# Fitting a minibinder to a multicopper oxidase domain

A protein surface that mixes greasy side chains with charged ones poses an awkward chemical problem. A binder has to cover the nonpolar parts, yet any polar group it buries along the way loses its water and needs a new partner. The site studied here, on a multicopper oxidase domain-containing protein from Bacillaceae, was such a surface, and the binder was a miniprotein of 67 residues.

Target sequence: MRITVLSSDSGGENLQVNAKDAATSKGTSHASEDLLFETIPDVDVSYDMNLSMGMNMGEGMTWQINDRVFPDTPPIQVEKGDIVRVDIANEGRLNHPMHLHGHRFQVEAEDGGAVVKDLINVKPGESYTIYFEADNKGEWLFHCHDNNHADRGMVTIVDYKSVFSPFELNQTNQP

Starting design: MPEILRMRRIEKDGRAFFLVTVEDEGRQYLVLVIAPADMPDPEDRVRRTIRERAEREGMERVNQIRL

Predicted structure:
């Protein structure tokens, strides 16, 4: 295994984040779409999402949500119609572009602005609060968009509470 | 045609989770496939189902599959 020497000054020495740099350089001023919420409704589900790095004896470096690796990461359990708040904090030294499938979320910025996205880059030491409505029944990935981080554990699921029924699975073919 | 680059099988609570990296038209996608842990030879069904869903719906809509 080749080891990249890291500087302690900044995260700029990490050559594994080229996809992040490309996304940033494209300019993301497309966040001018309508808000999901003019006023944030009462929250039904709150979830703390702490992003970190770990070392696992059989697997080496891992990328963790709430000190766990997928599939042991705690899911975001919801019911259809829930208003979900997620507080994302990056405790590590690398960027984590977090991507939620099947939904868009509203980011409440500290400077009073709000934007709607499905991907938010959480830089080292940053925290964000996001909100979404659980309006799309299923099991949806919420993960770091860096393939290496996702492959090594930085994945969780938005999991809708439902009766686990063979009839629901069998009904996917057609009404 | 989507190309499967990696497939990781993880077992939990009587189910098999397949975390699948797929490349299609220069883009990479992460797909979750959930199957019963006792399904015989599930890897071929995982690959086939991803390709069928991608052809029907486009790869960007293939997010999760439950077998």
């Amino acid at each position: 295994m080749r080891i990249t020497v890291l500087s302690s000054d900044s995260g700029g020495e990490n050559l594994q984040v080229n996809a992040k740099d490309a996304a940033t350089s494209k300019g993301t001023s497309h966040a001018s779409e309508d808000l999901l919420f003019e006023t944030i409704p009462d929250v039904d589900v709150s979830y703390d999402m702490n992003l970190s790095m770990g070392m696992n004896m059989g697997e080496g470096m891992t990328w963790q949500i709430n000190d766990r690796v997928f599939p042991d990461t705690p899911p975001i359990q919801v019911e259809k119609g829930d208003i979900v708040r997620v507080d994302i904090a990056n405790e590590g030294r690398l960027n984590h572009p977090m991507h939620l499938h099947g939904h868009r979320f509203q980011v409440e910025a500290e400077d009073g602005g709000a934007v709607v996205k499905d991907l938010i880059n959480v830089k080292p030491g940053e925290s964000y609060t996001i909100y979404f409505e659980a309006d799309n029944k299923g099991e949806w990935l919420f993960h770091c968009h860096d393939n290496n981080h996702a492959d090594r554990g930085m994945v969780t699921i938005v999991d809708y509470k439902s009766v686990f029924s063979p009839f629901e699975l069998n009904q996917t073919n057609q009404p | 045609m989507p190309e499967i680059l990696r497939m990781r099988r993880i077992e939990k609570d009587g189910r098999a989770f397949f975390l699948v990296t797929v490349e299609d038209e220069g883009r990479q996608y992460l797909v979750l496939v959930i199957a019963p842990a006792d399904m015989p030879d599930p890897e071929d069904r995982v690959r086939r189902t991803i390709r069928e869903r991608a052809e029907r719906e486009g790869m960007e809509r293939v997010n999760q599959i439950r077998l």

The target's strands presented Leu141, Val155 and Ile157 alongside Glu139 and His143. Its loops supplied Phe70, Pro71 and His101, and a helical stretch carried Asn147, Ala150 and Asp151. The binder faced these residues mainly with its own strands.

A script chose the substitutions, and each variant was compared with the working design, meaning the best one so far. All structures and effects described here came from computation, not experiment.

## 1. Positions 32 and 63

With asparagine in place of Leu32 and threonine in place of Asn63, the binder was predicted to bind worse. Leu32, on its third strand, had rested against target Leu141 and Ile157, while Asn63, in a loop, had hydrogen-bonded to target His101. The variant could not be placed reliably on the target. A polar amide may have suited the hydrophobic patch poorly, but either substitution could have been responsible.

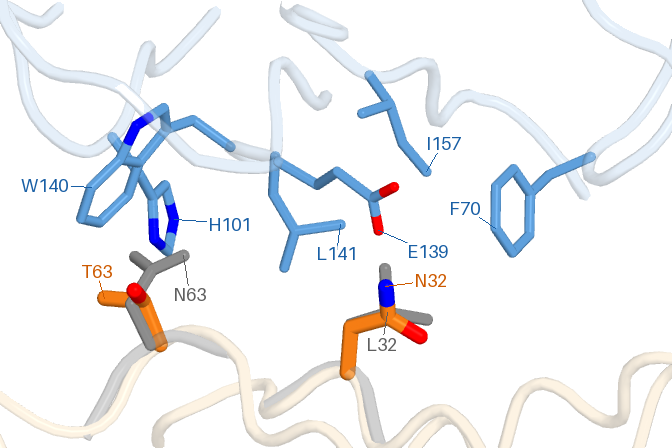
Asparagine for Leu32 and threonine for Asn63 are overlaid on the earlier pose, with old side chains gray, new ones orange and target residues, including His101, Leu141 and Ile157, blue. Each close-up shows one of several predicted models, with close polar atoms joined by dashes; only those that persist from model to model count as bonds in the text.

## 2. Position 17

Isoleucine in place of Phe17 left predicted affinity about the same. On the binder's second strand, phenylalanine had only grazed target Phe70, whereas isoleucine packed against it in a shifted pose. The closer contact brought no clear advantage, and Phe17 stayed.

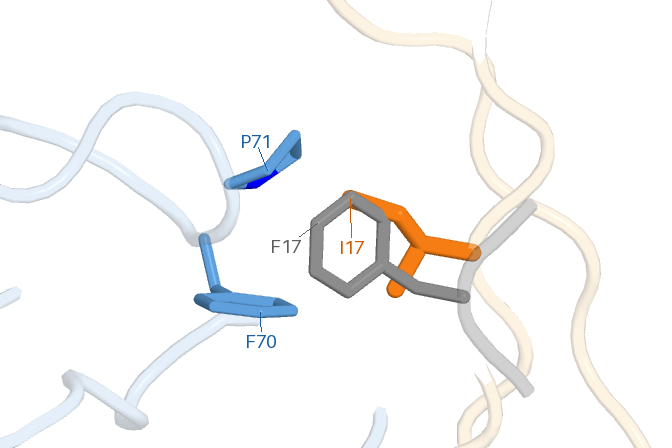
Isoleucine replaces Phe17 near target Phe70 and Pro71.

## 3. Position 19

Tyrosine in place of Leu19 was disfavored by the calculation. This second-strand leucine had lightly touched target Ala150 and Val155, and with tyrosine no dependable binding arrangement emerged. The larger ring and its hydroxyl may have been hard to accommodate beside those nonpolar residues.

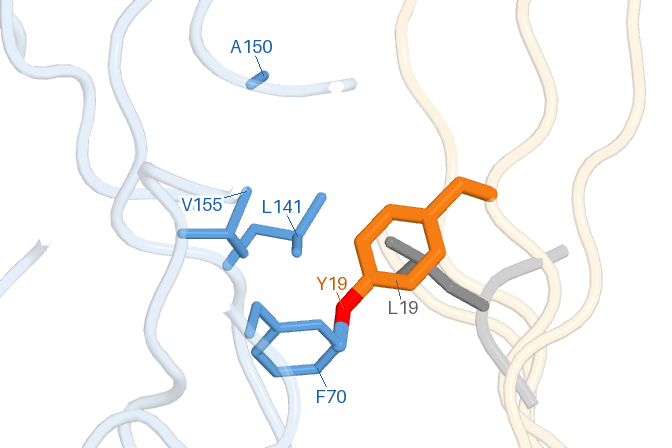
Tyrosine replaces Leu19 among target Phe70, Leu141, Ala150 and Val155.

## 4. Positions 12 and 15

With isoleucine in place of Lys12 and lysine in place of Arg15, predicted affinity fell. Lys12, on the binder's first strand, had lain against target Pro71 and hydrogen-bonded to its backbone, while Arg15, on the second, had brushed target Glu139. Isoleucine's side chain cannot form that hydrogen bond, which may have mattered, but the variant's placement was uncertain and neither change was tried alone.

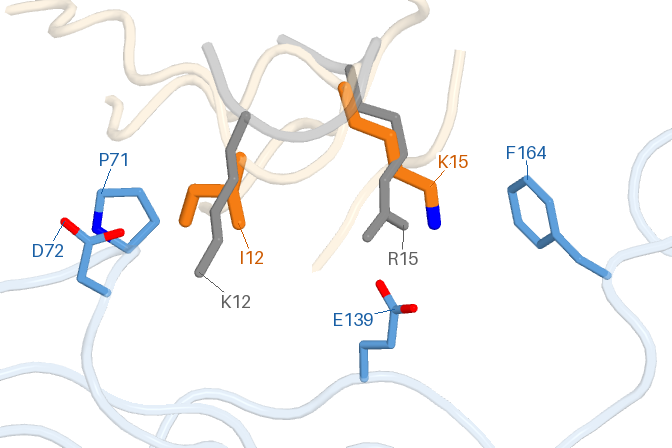
Isoleucine for Lys12 and lysine for Arg15 are overlaid on the earlier pose near target Pro71, Asp72 and Glu139.

## 5. Positions 32 and 63

Tryptophan in place of Leu32, together with methionine in place of Asn63, was computed to be roughly neutral. In a shifted pose, tryptophan kept the contacts with target Leu141 and Ile157 and also reached Phe70. Methionine lost the hydrogen bond to target His101 but lay against both His101 and Trp140. Added packing may have offset the lost bond, and the pair was not adopted.

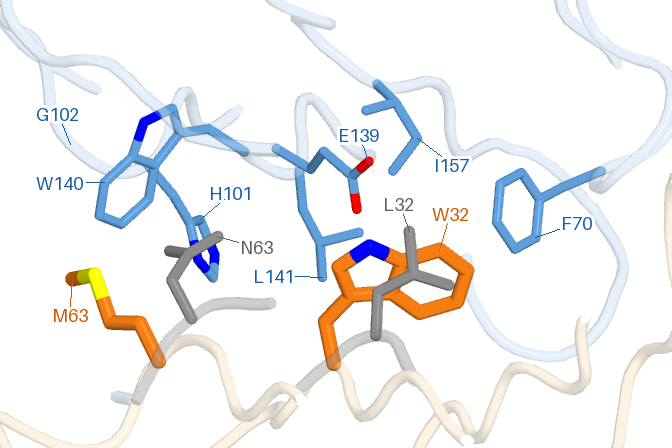
Tryptophan for Leu32 and methionine for Asn63 appear with target Phe70, His101, Trp140, Leu141 and Ile157.

## 6. Position 8

Phenylalanine in place of Arg8 made predicted binding weaker. The arginine had reached from the binder's first strand to hydrogen-bond with the backbone of target Asp151. The variant had no trustworthy pose, but a plausible reading is that a nonpolar ring was a poor match for this acidic part of the target.

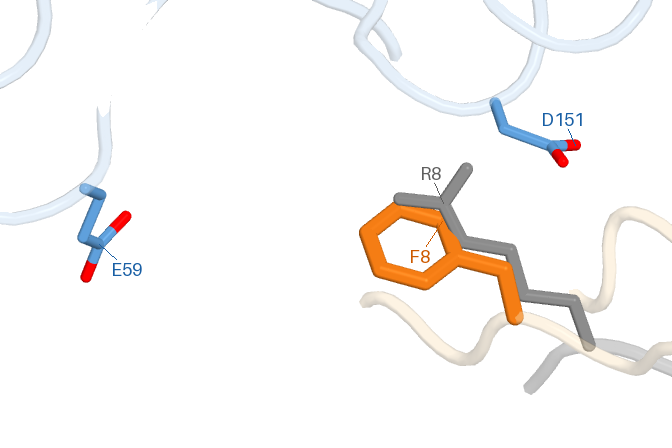
Phenylalanine replaces Arg8 near target Glu59 and Asp151.

## 7. Position 66

With glutamate in place of Arg66, predicted affinity hardly moved. Arg66, on the binder's fourth strand, had formed a salt bridge with target Glu139, and glutamate made no lasting target contact. The bridge apparently contributed little, as often happens when water competes for both charges. The starting sequence remained the working design.

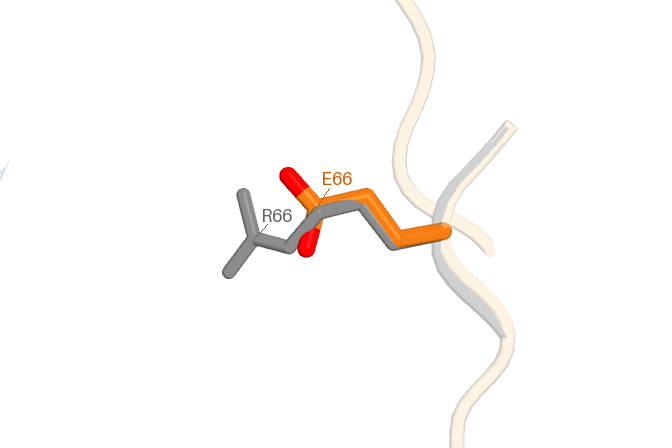
Glutamate replaces Arg66, with the old binder overlaid on the new pose and no target residue close enough to draw.

## 8. Positions 28 and 64

With asparagine in place of Gln28 and isoleucine in place of Gln64, predicted affinity rose sharply. On the binder's fourth strand, Gln64 had touched target Glu139 and hydrogen-bonded to its backbone. Isoleucine gave up that bond but packed against target Glu139, Leu141 and Ile157. On the third strand, Gln28 had hydrogen-bonded to target Asn147, whereas the shorter asparagine only skimmed Asn147 and His145.

The pose also moved. Binder Arg6 gained a hydrogen bond to target Asn148, and binder Arg8 settled against target Asp151, though near the like charge of target Arg152. Binder Ile10 lost touch with target Phe70 and Pro71. Better coverage of the hydrophobic patch by Ile64 is an appealing explanation, but neither substitution was isolated. Both were carried into the new working design.

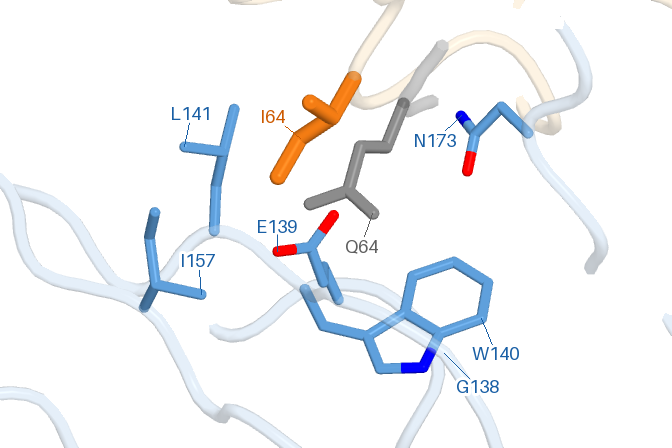
Isoleucine replaces Gln64 beside target Glu139, Trp140, Leu141 and Ile157.

## 9. Positions 8 and 64

Glutamine in place of Arg8 and methionine in place of Ile64 gave a variant predicted to bind about as well. The pose shifted, but methionine covered the same target residues as isoleucine. Glutamine still touched target Asp151, while losing arginine's hydrogen bond to that backbone and its salt bridge with target Glu59. It also removed a positive charge near target Arg152, which may have compensated. Neither change was kept.

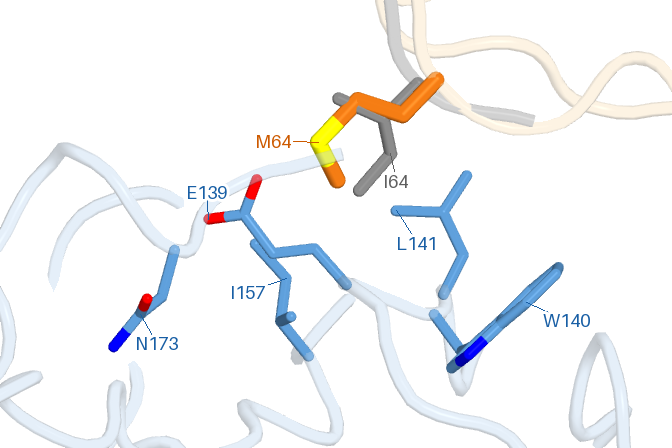
Methionine replaces Ile64 beside target Glu139, Trp140, Leu141 and Ile157.

## 10. Position 32

Tyrosine in place of Leu32 was strongly disfavored by the calculation. Like leucine in the working design, it contacted target Phe70 and Leu141. However, the binder moved, so that its Phe17 left target Phe70 and Pro71 and its Thr21 left target Asn147. Size alone seems an inadequate explanation, since tryptophan had been tolerated in an earlier sequence. Tyrosine's particular shape or its hydroxyl may have disturbed the wider fit.

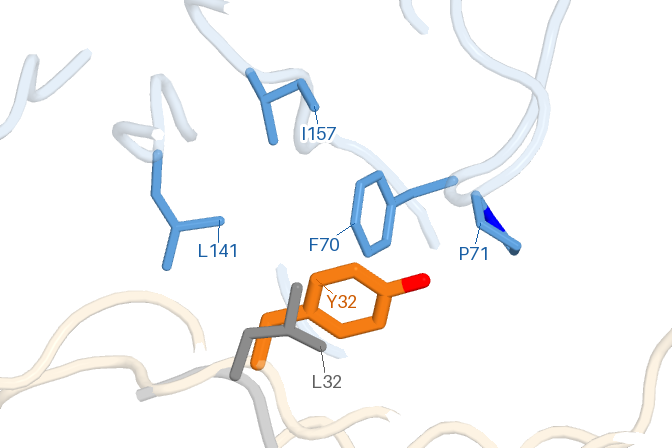
Tyrosine replaces Leu32 among target Phe70, Pro71, Leu141 and Ile157.

## 11. Positions 57 and 60

With arginine in place of Glu57 and aspartate in place of Glu60, predicted binding was much weaker. Neither Glu57, in the binder's helix, nor Glu60, in a loop, had made a persistent target contact, and the variant could not be positioned with confidence. The contacts did not explain this result.

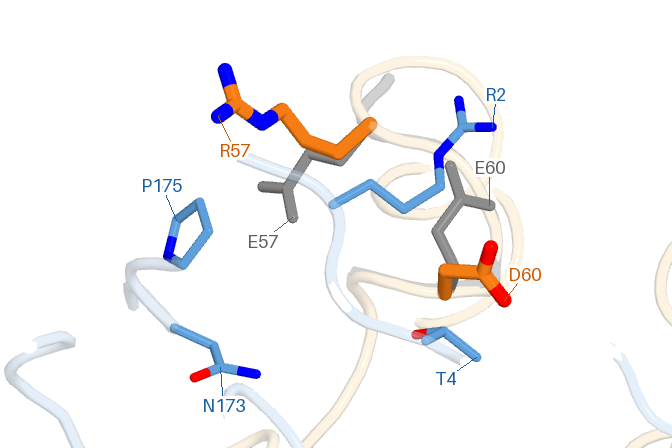
Arginine for Glu57 and aspartate for Glu60 are overlaid on the earlier pose with target Arg2, Thr4, Asn173 and Pro175.

## 12. Position 30

Isoleucine in place of Leu30 was neither favored nor disfavored by the calculation. From the binder's third strand, leucine had contacted target Leu141 and His143. Isoleucine kept His143 and traded Leu141 for Asn147 and Ala150. This looked like an even exchange of packing, and leucine was retained.

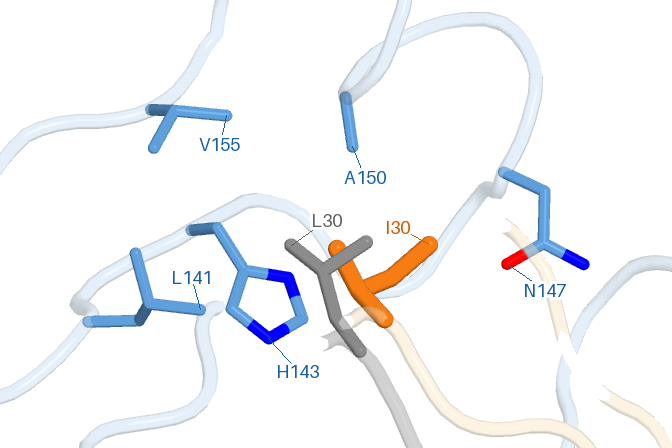
Isoleucine replaces Leu30 near target Leu141, His143, Asn147 and Ala150.

## 13. Position 62

Glutamine in place of Val62 was computed to be highly unfavorable. The valine sat in a binder loop without any stable hold on the target, and the variant yielded no reliable pose. No lost contact accounted for the drop, although valine may have helped to shape the loop leading into binder Asn63 and Ile64.

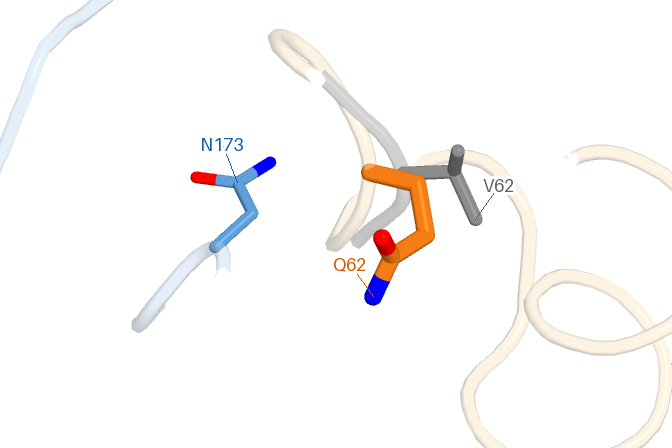
Glutamine for Val62 is overlaid on the earlier pose near target Asn173.

## 14. Positions 21 and 30

A variant with isoleucine in place of Thr21 and tyrosine in place of Leu30 was predicted to bind worse. Position 21, on the binder's second strand, touched target Asn147 either way. In a shifted pose, tyrosine lost target Leu141 but lay against His143, His145, Asn147 and Ala150. It also hydrogen-bonded to target Asn147 and to the backbone from His145 through Asn147. Those bonds may not have repaid the cost of stripping water from polar groups, though the isoleucine could also have been responsible.

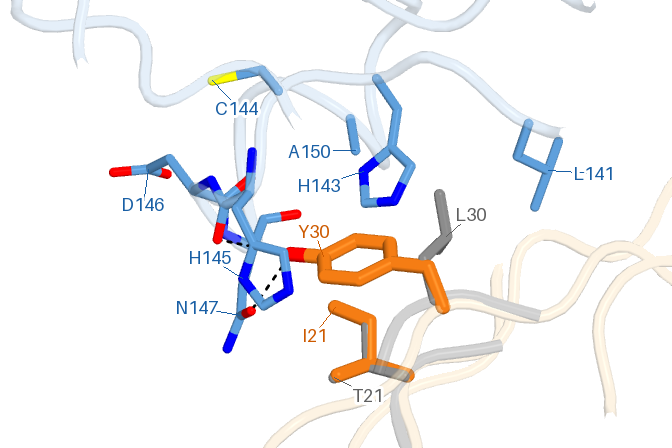
Isoleucine for Thr21 and tyrosine for Leu30 appear with target His143, His145, Asp146, Asn147 and Ala150.

## 15. Positions 32 and 53

With glycine in place of Leu32 and lysine in place of Arg53, predicted affinity fell steeply. Leucine's packing against target Phe70 and Leu141 dwindled to a faint touch on Leu141. As the pose moved, binder Leu19 lost target Asp151, and binder Arg8 drew away from target Arg152. Position 53, in the binder's helix, had no regular target contact before or after. Glycine was the likelier cause, since it leaves a gap and tends to destabilize strands, but it was not tried alone.

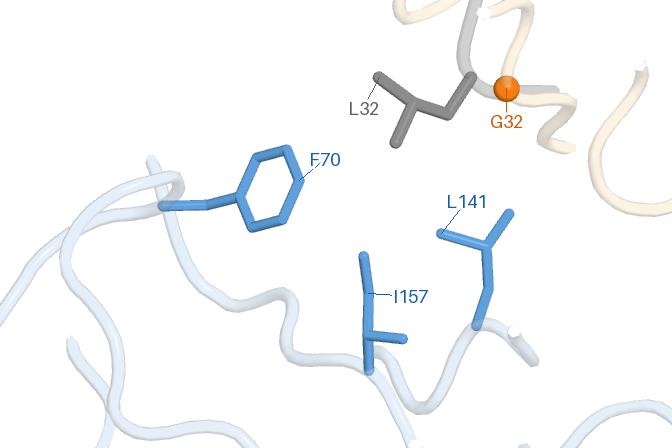
Glycine replaces Leu32 opposite target Phe70, Leu141 and Ile157.

## 16. Position 30

Methionine in place of Leu30 left predicted binding essentially unchanged. It held on to target His143 but lost Leu141, while a shift in pose brought binder Ile64 against target Trp140. The position again seemed tolerant of a medium-sized nonpolar side chain, and leucine stayed.

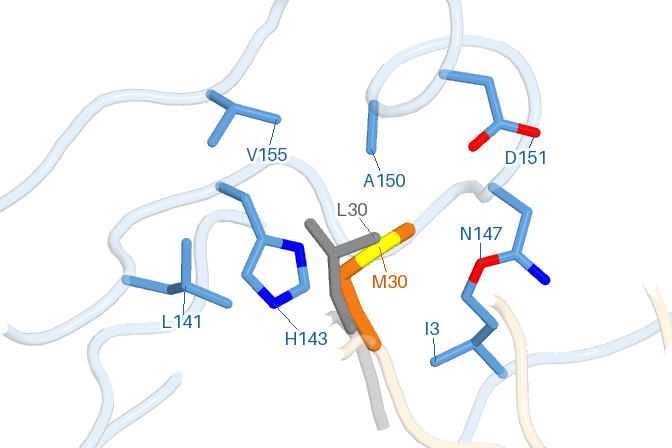
Methionine replaces Leu30 near target Leu141, His143, Asn147 and Ala150.

## 17. Position 27

Glutamate in place of Arg27 made predicted binding stronger. The pose shifted, but neither side chain at this third-strand position held a steady contact with the target, so direct contacts offered no explanation. The charge reversal may have acted through longer-range electrostatics or through the binder's own structure. Glu27 joined the working design.

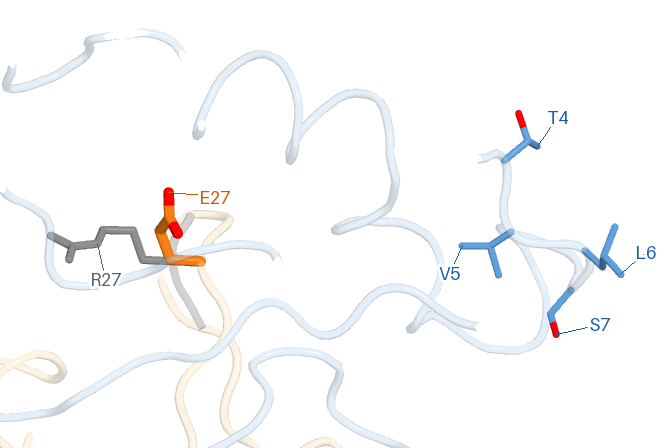
Glutamate replaces Arg27, shown with target Thr4, Val5, Leu6 and Ser7.

## 18. Positions 19 and 32

With alanine in place of Leu19 and glutamate in place of Leu32, the binder was predicted to bind far worse. Leu19 had rested against target Phe70 and Asp151, whereas alanine, in a shifted pose, scarcely reached Asp151. Glutamate still contacted target Phe70 and Leu141, but it set a charge against their nonpolar side chains. Lost packing and a poorly hydrated carboxylate could both have contributed, and neither substitution was kept.

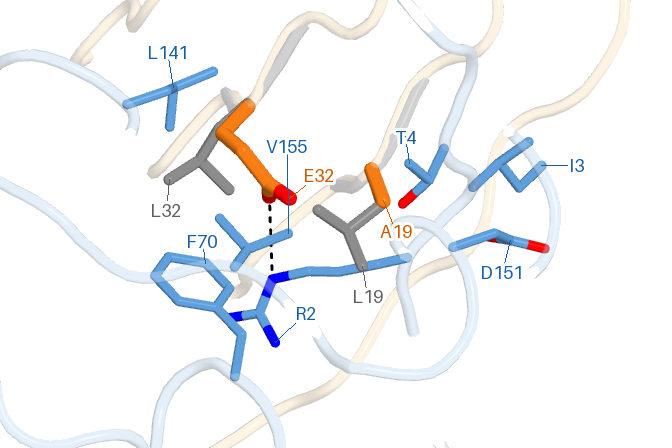
Alanine for Leu19 and glutamate for Leu32 appear near target Phe70, Leu141 and Asp151, with the old binder overlaid on the new pose.

## What this target wants from a binder

The best design overall was variant 17, which carried glutamate in place of Arg27, asparagine in place of Gln28 and isoleucine in place of Gln64. It was predicted to bind far better than the starting design, and its interface was modelled with confidence.

Final design: MPEILRMRRIEKDGRAFFLVTVEDEGENYLVLVIAPADMPDPEDRVRRTIRERAEREGMERVNIIRL

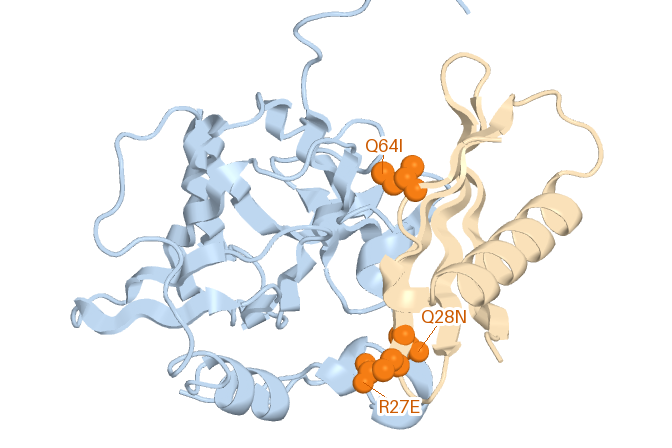
The whole final complex is shown with the target in pale blue, the binder in pale orange and the substituted side chains Glu27, Asn28 and Ile64 as orange spheres.

The predictions favored a nonpolar center on the binder's strands. Binder Phe17, Leu19 and Leu32 covered target Phe70, while binder Leu30, Leu32 and Ile64 gathered around target Leu141. Leucine, isoleucine and methionine served about equally at position 30. The largest gain came with isoleucine at position 64 alongside asparagine at 28.

Polar side chains surrounded that center. Binder Arg6, Arg8, Lys12 and Arg66 formed salt bridges with target Asp151, Glu59, Asp72 and Glu139, respectively, and binder Asn63 hydrogen-bonded to target His101 and the backbone of Glu139 and Leu141. Not every bridge appeared essential: Arg66 was replaceable in the starting design, and position 8 accepted glutamine in a paired change, although phenylalanine there was disfavored.

The calculations argued against tyrosine at binder positions 19 and 32. On the less certain evidence of paired changes, they also disfavored asparagine, glutamate or glycine at 32, alanine at 19, isoleucine at 12 and tyrosine at 30, despite that tyrosine's extra hydrogen bonds. Residues without steady target contacts mattered too, and there the predictions favored glutamate at 27, keeping Val62, and leaving the Glu57 and Glu60 pair intact.